Student: The target is UPF0235 protein KKY_3248 from Devosiaceae: MTGPTFYTLLADGARVGLRVTPNADANRIEGARIRADGACLLAVRVCAPPDKGAANTAVIALLAKALSLPKSALTLASGQTSRTKVILVRGEPGPLFSALESLAAR

The starting nanobody, numbered sequentially, is: QVQLQESGGGLVQAGGSLRLSCAASGRTSSILIMGWFRQAPGKEREFVAAIVLFVDITKYVDSVKGRFTISRDNSKNTVYLEMNSLKPEDTAVYYCGASTTYSWGLYSRDYYDYWGQGTQVTVSS

Here is the predicted structure of the unmutated complex.
């Protein structure tokens, strides 16, 4: 790891920062993006509209699939109504590190 | 809570070697990173080396690459800094730090939540 990443690992999981584009043409994880302040977010596109949590539900499903985890292991921690979101992921740091680094490499 | 205790410092002639140890106790299962920092008189505490415990990835400041080696025992409770080819510029108090998170900020002292009391390393010319 040589620069900003979109995630922080803990002993029991990860905190994952996302930039979400709703109403997109596909559900897709597009890789890491660095903001002007140096912070890094995982860019994610979902077809679902932003209304009534539909985009949030789609984001959780997409990320859970990408991490090979059940949706119940993921929780929206912040950004309920924002395109900048934080997802908490329960899991072991080794496997999570490997999966999250794979997403960063896109 | 986590407690860290450094040992192994001392006085050594330039070109010599020392091995520092940092023993962790308390809630050590939550520690993901352990690192070494050093502080010379009148200077800020600066990064030396770190080890990412769950994958054994090591990082070093450029000035010590090839001379210092960070490692750990099998228990993950003790971390070592083998210091070879020591120079007077390496003279400092060496501090062990630990973090319960992993992120790209591991080079910054502000990233570490727990610190030992330090051990003096003095390298004479």
């Amino acid at each position: 790891m040589t620069g900003p990443t979109f995630y922080t690992l803990l002993a029991d999981g990860a905190r994952v920062g996302l930039r979400v584009t709703p109403n997109a043409d596909a559900n897709r994880i597009e890789g890491a993006r660095i903001r002007a302040d140096g912070a890094c977010l995982l860019a994610v596109r979902v077809c679902a509209p932003p209304d009534k949590g539909a985009a949030n539900t789609a984001v959780i499903a997409l990320l859970a699939k990408a991490l090979s985890l059940p949706k119940s292991a993921l929780t929206l921690a912040s950004g309920q109504t924002s395109r900048t979101k934080v997802i908490l992921v329960r899991g072991e740091p080794g496997p999570l590190f490997s999966a999250l680094e794979s997403l960063a490499a896109r | 809570q986590v407690q860290l205790q450094e040992s192994g410092g001392g006085l050594v002639q330039a070109g010599g070697s020392l091995r520092l140890s940092c023993a962790a106790s308390g809630r050590t299962s939550s520690i993901l990173i352990m690192g070494w920092f050093r502080q010379a008189p009148g200077k800020e505490r600066e990064f030396v080396a770190a080890i990412v415990l769950f994958v054994d990835i090591t990082k070093y400041v450029d000035s010590v690459k090839g001379r210092f080696t960070i490692s750990r025992d099998n228990s993950k409770n003790t971390v070592y800094l083998e210091m070879n080819s020591l120079k007077p510029e390496d003279t400092a108090v060496y501090y062990c730090g630990a973090s319960t998170t992993y992120s790209w900020g591991l080079y910054s002292r502000d990233y570490y939540d727990y610190w030992g009391q330090g051990t003096q390393v003095t390298v004479s010319s």

Tutor: Every structure and binding effect here is computed, not measured.

Student: How would Tyr102→His change the interaction with the target?

Tutor: It is predicted to weaken it greatly. Tyr102, in the binder's CDR3, lies against target Met1, Tyr7, Leu9 and Phe97, with a backbone hydrogen bond to Leu9. The mutant has no reliable pose; histidine may be too small and polar for this hydrophobic patch.

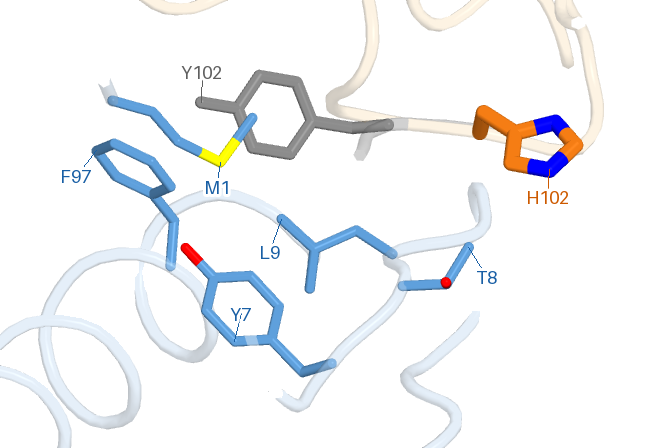
Tyr102→His overlaid on the earlier pose near target Tyr7, Leu9 and Phe97, with the old side chain gray, the new orange and target residues blue. Here and below, any dashes link polar atoms that lie close in one sampled model; the text follows the consensus of the predictions, so the two can differ.

Student: If the binder carried Tyr102→Trp, would binding get stronger?

Tutor: No, predicted binding weakens instead. Tryptophan keeps the backbone bond and most packing but loses target Met1, while binder Trp104 gains target Phe97 and Glu101. These contacts don't readily explain the decline.

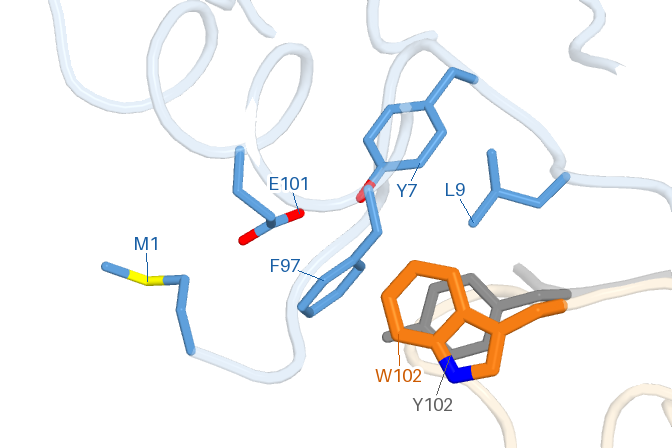
Tyr102→Trp beside target Met1, Tyr7, Leu9, Phe97 and Glu101.

Student: Does Phe54→Lys/Tyr107→Gly strengthen or weaken the complex?

Tutor: It weakens the modelled complex sharply, leaving no trustworthy pose. Phe54, in CDR2, covers target Leu9, Pro93, Gly94 and Phe97, whereas binder Tyr107 only grazes target Met1. Putting charge on that nonpolar surface is the likelier cause, though neither change is isolated.

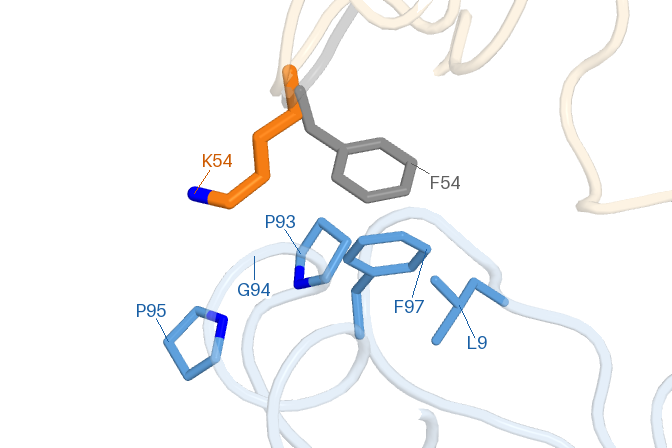
Phe54→Lys overlaid on the earlier pose near target Leu9, Pro93 and Phe97.

Student: What would Ser29→Leu/Tyr102→Lys do?

Tutor: It would greatly weaken predicted binding, and the binder's placement becomes uncertain. Ser29, in CDR1, merely brushes target Ala11, so I suspect the loss of the ring against target Leu9 and Phe97.

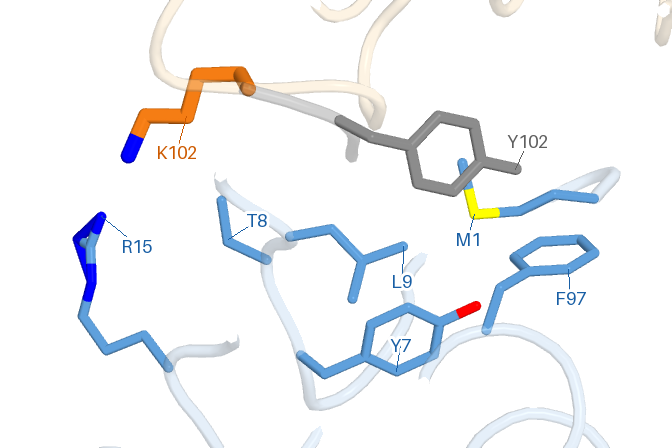
Tyr102→Lys overlaid on the earlier pose near target Tyr7, Leu9 and Phe97.

Student: With Leu53→Phe/Trp104→Arg, would binding get stronger?

Tutor: Yes, it is predicted to, and this becomes the running best. Binder Trp104 rests on target Gly3 and Pro4; arginine instead meets Met1 and Thr5 and forms a salt bridge with Glu101 on the target's helix. Binder Tyr102 loses target Met1, and neither residue at binder position 53 makes steady contact. The charge pairing plausibly helps, but the changes come together.

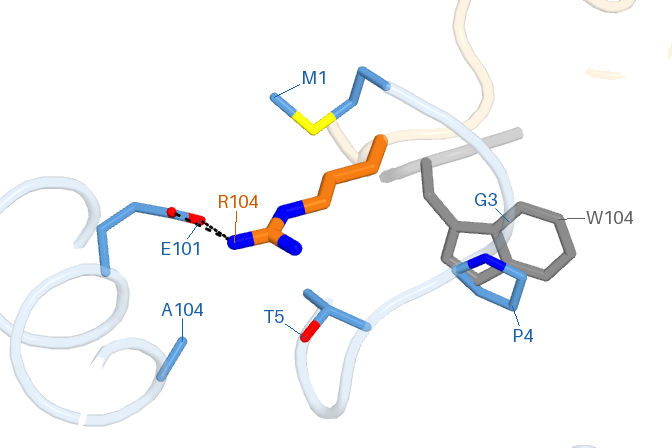
Trp104→Arg beside target Met1, Gly3, Pro4, Thr5 and Glu101.

Student: Does Leu32→Met/Phe54→Leu/Thr100→Phe/Arg104→Trp strengthen or weaken that complex?

Tutor: It weakens it severely in the prediction, with no dependable pose. In the running best, CDR1's Leu32 sits on target Leu9, Leu10 and Ala11, which binder Thr100 skims. The mutant alters both and removes the Phe54 ring and the salt bridge, so blame can't be assigned.

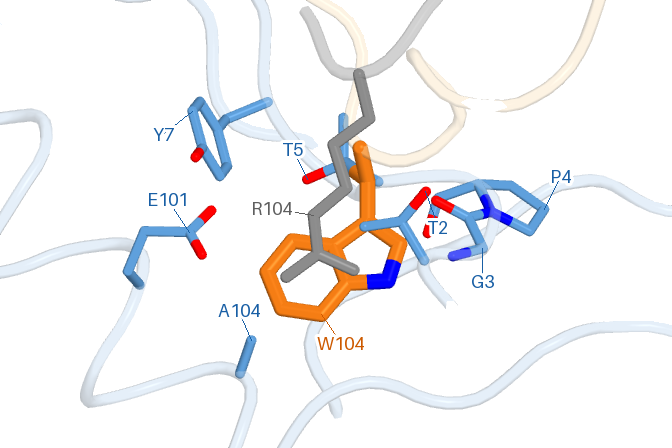
Arg104→Trp near target Gly3, Pro4, Thr5 and Glu101.

Student: How would Leu32→Val/Tyr102→Thr affect the interaction?

Tutor: Computed binding would be far weaker, with no convincing pose. Both replacements are shorter and branch near the backbone, so they may fail to cover the target strand around Leu9.

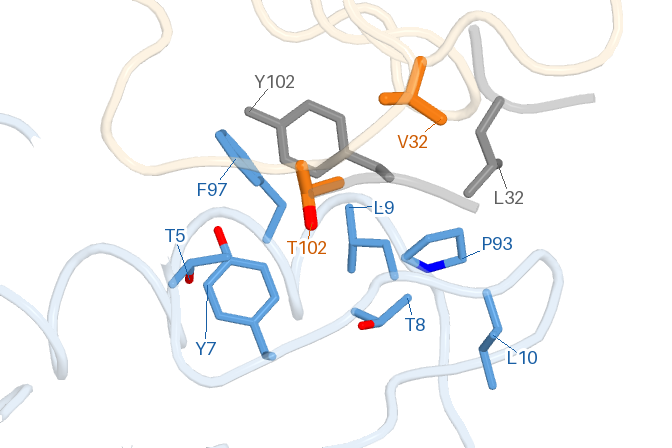
Tyr102→Thr and Leu32→Val near target Tyr7, Leu9, Leu10 and Phe97.

Student: Would Ser103→Asn make binding stronger?

Tutor: Yes, predicted binding strengthens, and the change joins the running best. Serine in this CDR3 position only brushes target Tyr7 and Thr8, while asparagine settles against Thr8. Its longer polar side chain may fit that strand residue better.

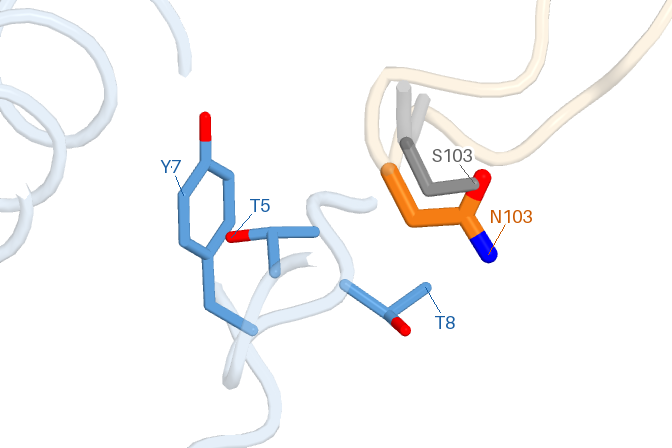
Ser103→Asn beside target Thr5, Tyr7 and Thr8.

Student: Does Tyr102→Phe strengthen or weaken the complex?

Tutor: Neither, by prediction, so tyrosine stays. Phenylalanine keeps target Leu9, Phe97 and the backbone bond, trading Tyr7 for Met1. The hydroxyl appears dispensable.

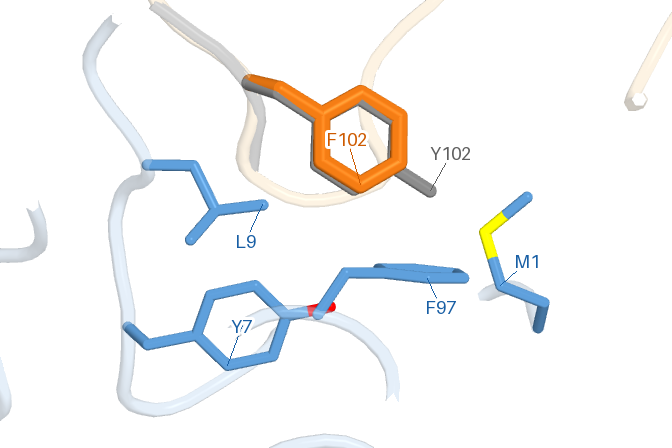
Tyr102→Phe beside target Met1, Tyr7, Leu9 and Phe97.

Student: How would Arg104→Trp alone change things?

Tutor: It would weaken modelled binding. Tryptophan returns to target Gly3 and Pro4, giving up Thr5 and the Glu101 salt bridge, and binder Tyr102 loses target Tyr7. This isolates arginine's advantage here, probably its reach to Glu101.

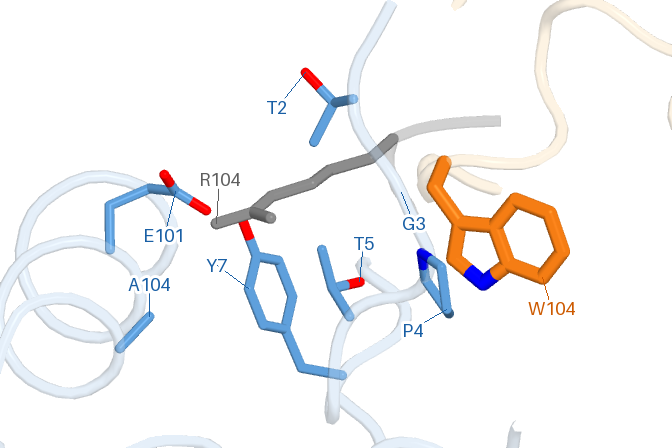
Arg104→Trp beside target Gly3, Pro4, Thr5 and Glu101.

Student: If the binder carried Ser30→Gly, would it bind more strongly?

Tutor: No, expected binding stays about the same, and serine remains. Either residue in this CDR1 position only grazes target Ala11, so there seems little to lose.

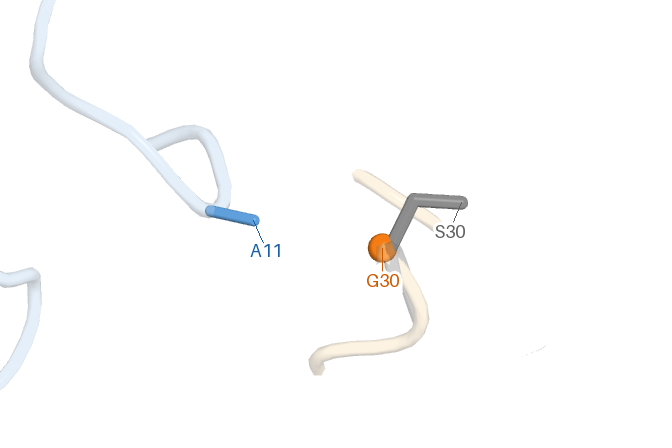
Ser30→Gly beside target Ala11.

Student: Does Ile57→Leu strengthen or weaken the complex?

Tutor: It does neither in the prediction, so isoleucine stays. Ile57, in CDR2, leans on target Phe97, while leucine hardly reaches it. Snug packing here appears unnecessary.

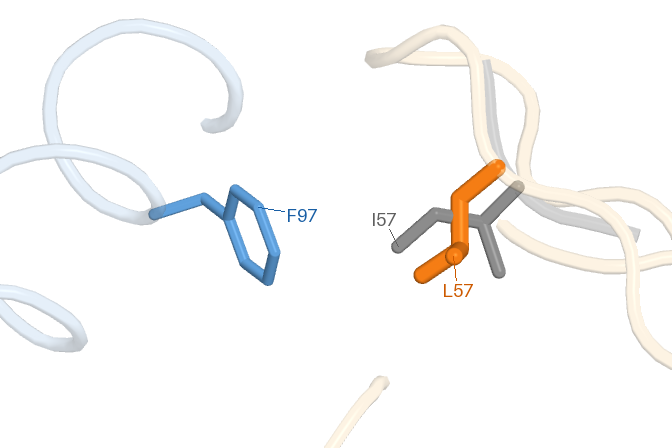
Ile57→Leu beside target Phe97.

Student: What would Arg104→Trp/Arg109→Ser do to the interaction?

Tutor: It is predicted to weaken it. Tryptophan lies along target Gly3, Pro4 and Thr5 without the salt bridge. Binder Asn103 gains a hydrogen bond to target Thr8, while binder Tyr102 loses target Tyr7. Binder position 109 makes no steady contact either way, and the result resembles Arg104→Trp alone.

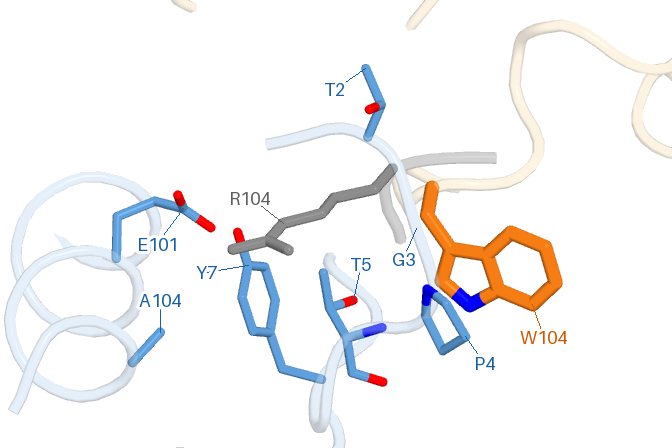
Arg104→Trp beside target Gly3, Pro4, Thr5 and Tyr7.

Student: With Leu32→Asp/Tyr102→Arg/Arg104→Ala/Tyr111→Ser, would binding get stronger?

Tutor: No, computed binding weakens drastically, and no reliable pose emerges. Charges replace two side chains that cover target Leu9, and alanine cannot pair with target Glu101. Any of these could hurt; binder Tyr111 has no steady contact to lose.

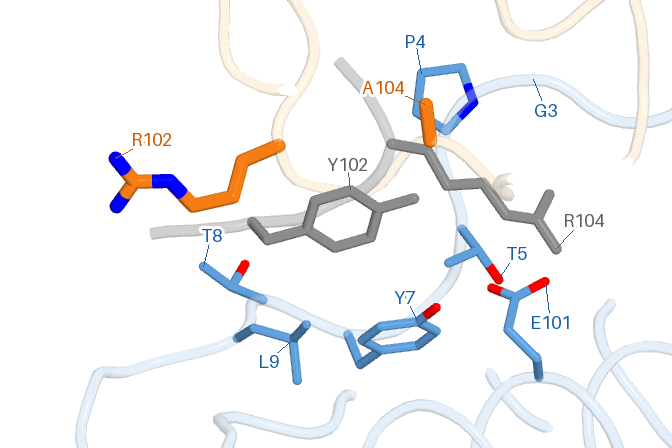
Arg104→Ala and Tyr102→Arg near target Thr5, Tyr7, Leu9 and Glu101.

Student: Does Ile33→Val/Tyr102→Phe/Arg104→Trp/Tyr111→Ala strengthen or weaken the complex?

Tutor: It strengthens the modelled complex and becomes the running best. In place of arginine's contacts with target Thr5 and Glu101, tryptophan now nestles against Met1, Phe97 and Glu101 and hydrogen-bonds to Tyr7 and Glu101. Binder Phe102 loses target Tyr7 but keeps Leu9, Phe97 and the backbone bond. Binder positions 33 and 111 make no steady contact before or after. Since Arg104→Trp alone hurts, its companions may let CDR3 seat the ring differently, but none can be credited individually.

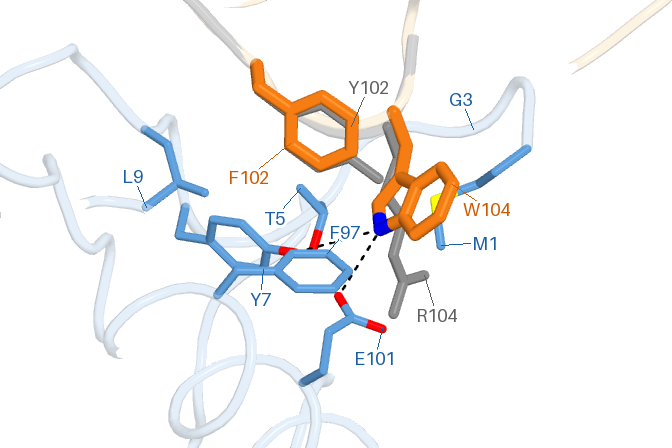
Arg104→Trp and Tyr102→Phe beside target Met1, Tyr7, Leu9, Phe97 and Glu101.

Student: How would Leu32→Ile/Phe54→Ile/Gly105→Arg/Tyr107→Leu change the interaction?

Tutor: Predicted binding would fall steeply, leaving the pose unresolved. In the running best, binder Tyr107 rests on target Thr2, and binder Gly105 has no steady contact. Isoleucines keep positions 32 and 54 hydrophobic, so shape may matter around target Leu9, although the CDR3 changes could also be responsible.

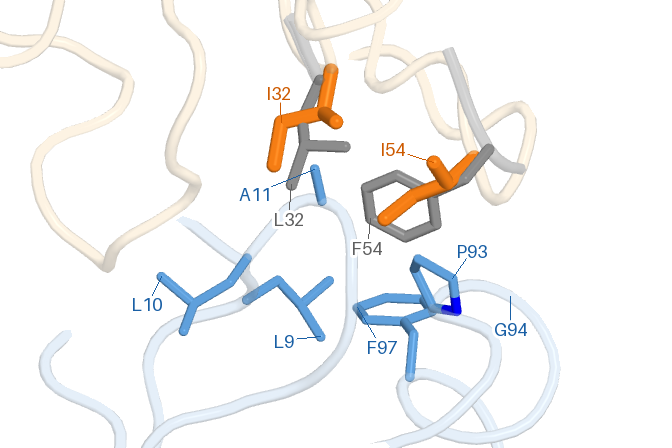
Phe54→Ile and Leu32→Ile near target Leu9, Leu10, Pro93 and Phe97.

Student: Would Ser29→Gln/Leu32→Lys/Thr100→Gln/Phe102→Trp make binding stronger?

Tutor: No, it is expected to be much weaker, with no credible pose. Binder Ser29 and Thr100 touch the target only lightly. Likelier causes are lysine's charge where leucine covers target Leu9 through Ala11, and tryptophan at 102, already unfavorable in the starting design.

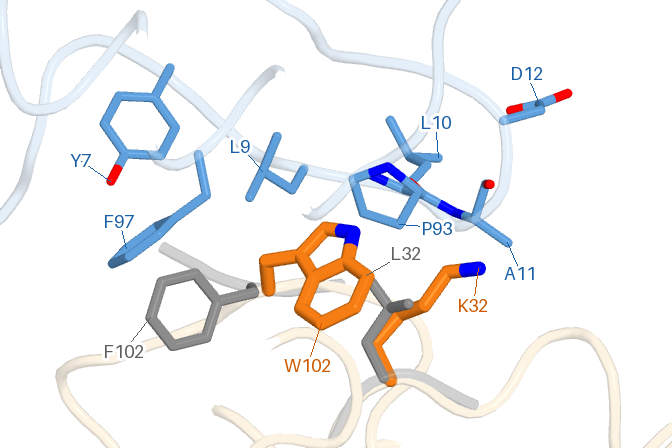
Phe102→Trp and Leu32→Lys overlaid on the earlier pose near target Leu9, Leu10, Ala11 and Phe97.

Student: Which design is best overall?

Tutor: The one carrying Ile33→Val/Leu53→Phe/Tyr102→Phe/Ser103→Asn/Tyr111→Ala, with position 104 back to tryptophan. It has a confidently modelled interface and far better predicted binding than the start.

Its sequence is: QVQLQESGGGLVQAGGSLRLSCAASGRTSSILVMGWFRQAPGKEREFVAAIVFFVDITKYVDSVKGRFTISRDNSKNTVYLEMNSLKPEDTAVYYCGASTTFNWGLYSRDAYDYWGQGTQVTVSS

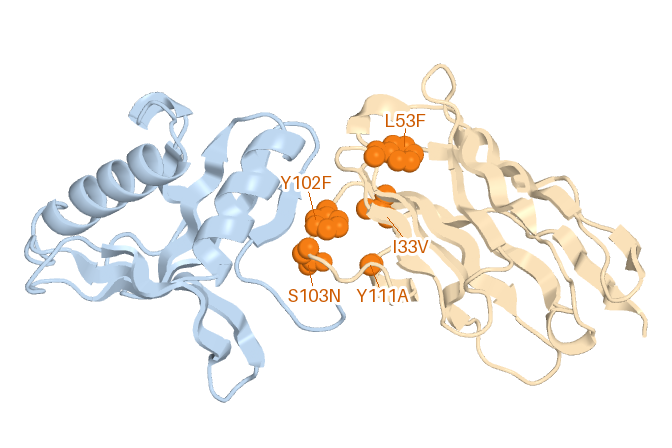
The final complex, with the target pale blue, the binder pale orange and side chains differing from the start as orange spheres.

Student: What does this target want from a binder?

Tutor: The predictions favor hydrophobic cover over the target's strand around Leu9 and its helix around Phe97. The binder supplies it through Leu32, Phe54 and a phenylalanine or tyrosine at 102, whose backbone bonds to the strand. Binder Val55 and Ile57 add packing on target Phe97, while binder Thr101 and Asn103 meet target Thr8, with asparagine preferred over serine at 103.

At binder position 104, they favor a side chain that reaches target Glu101: arginine through a salt bridge, or tryptophan through a hydrogen bond when the surrounding sequence suits it.

They disfavor histidine or tryptophan at 102. Every mutant with a small or charged residue there, or without Leu32 or Phe54, also fares much worse, though that evidence comes only from combined changes.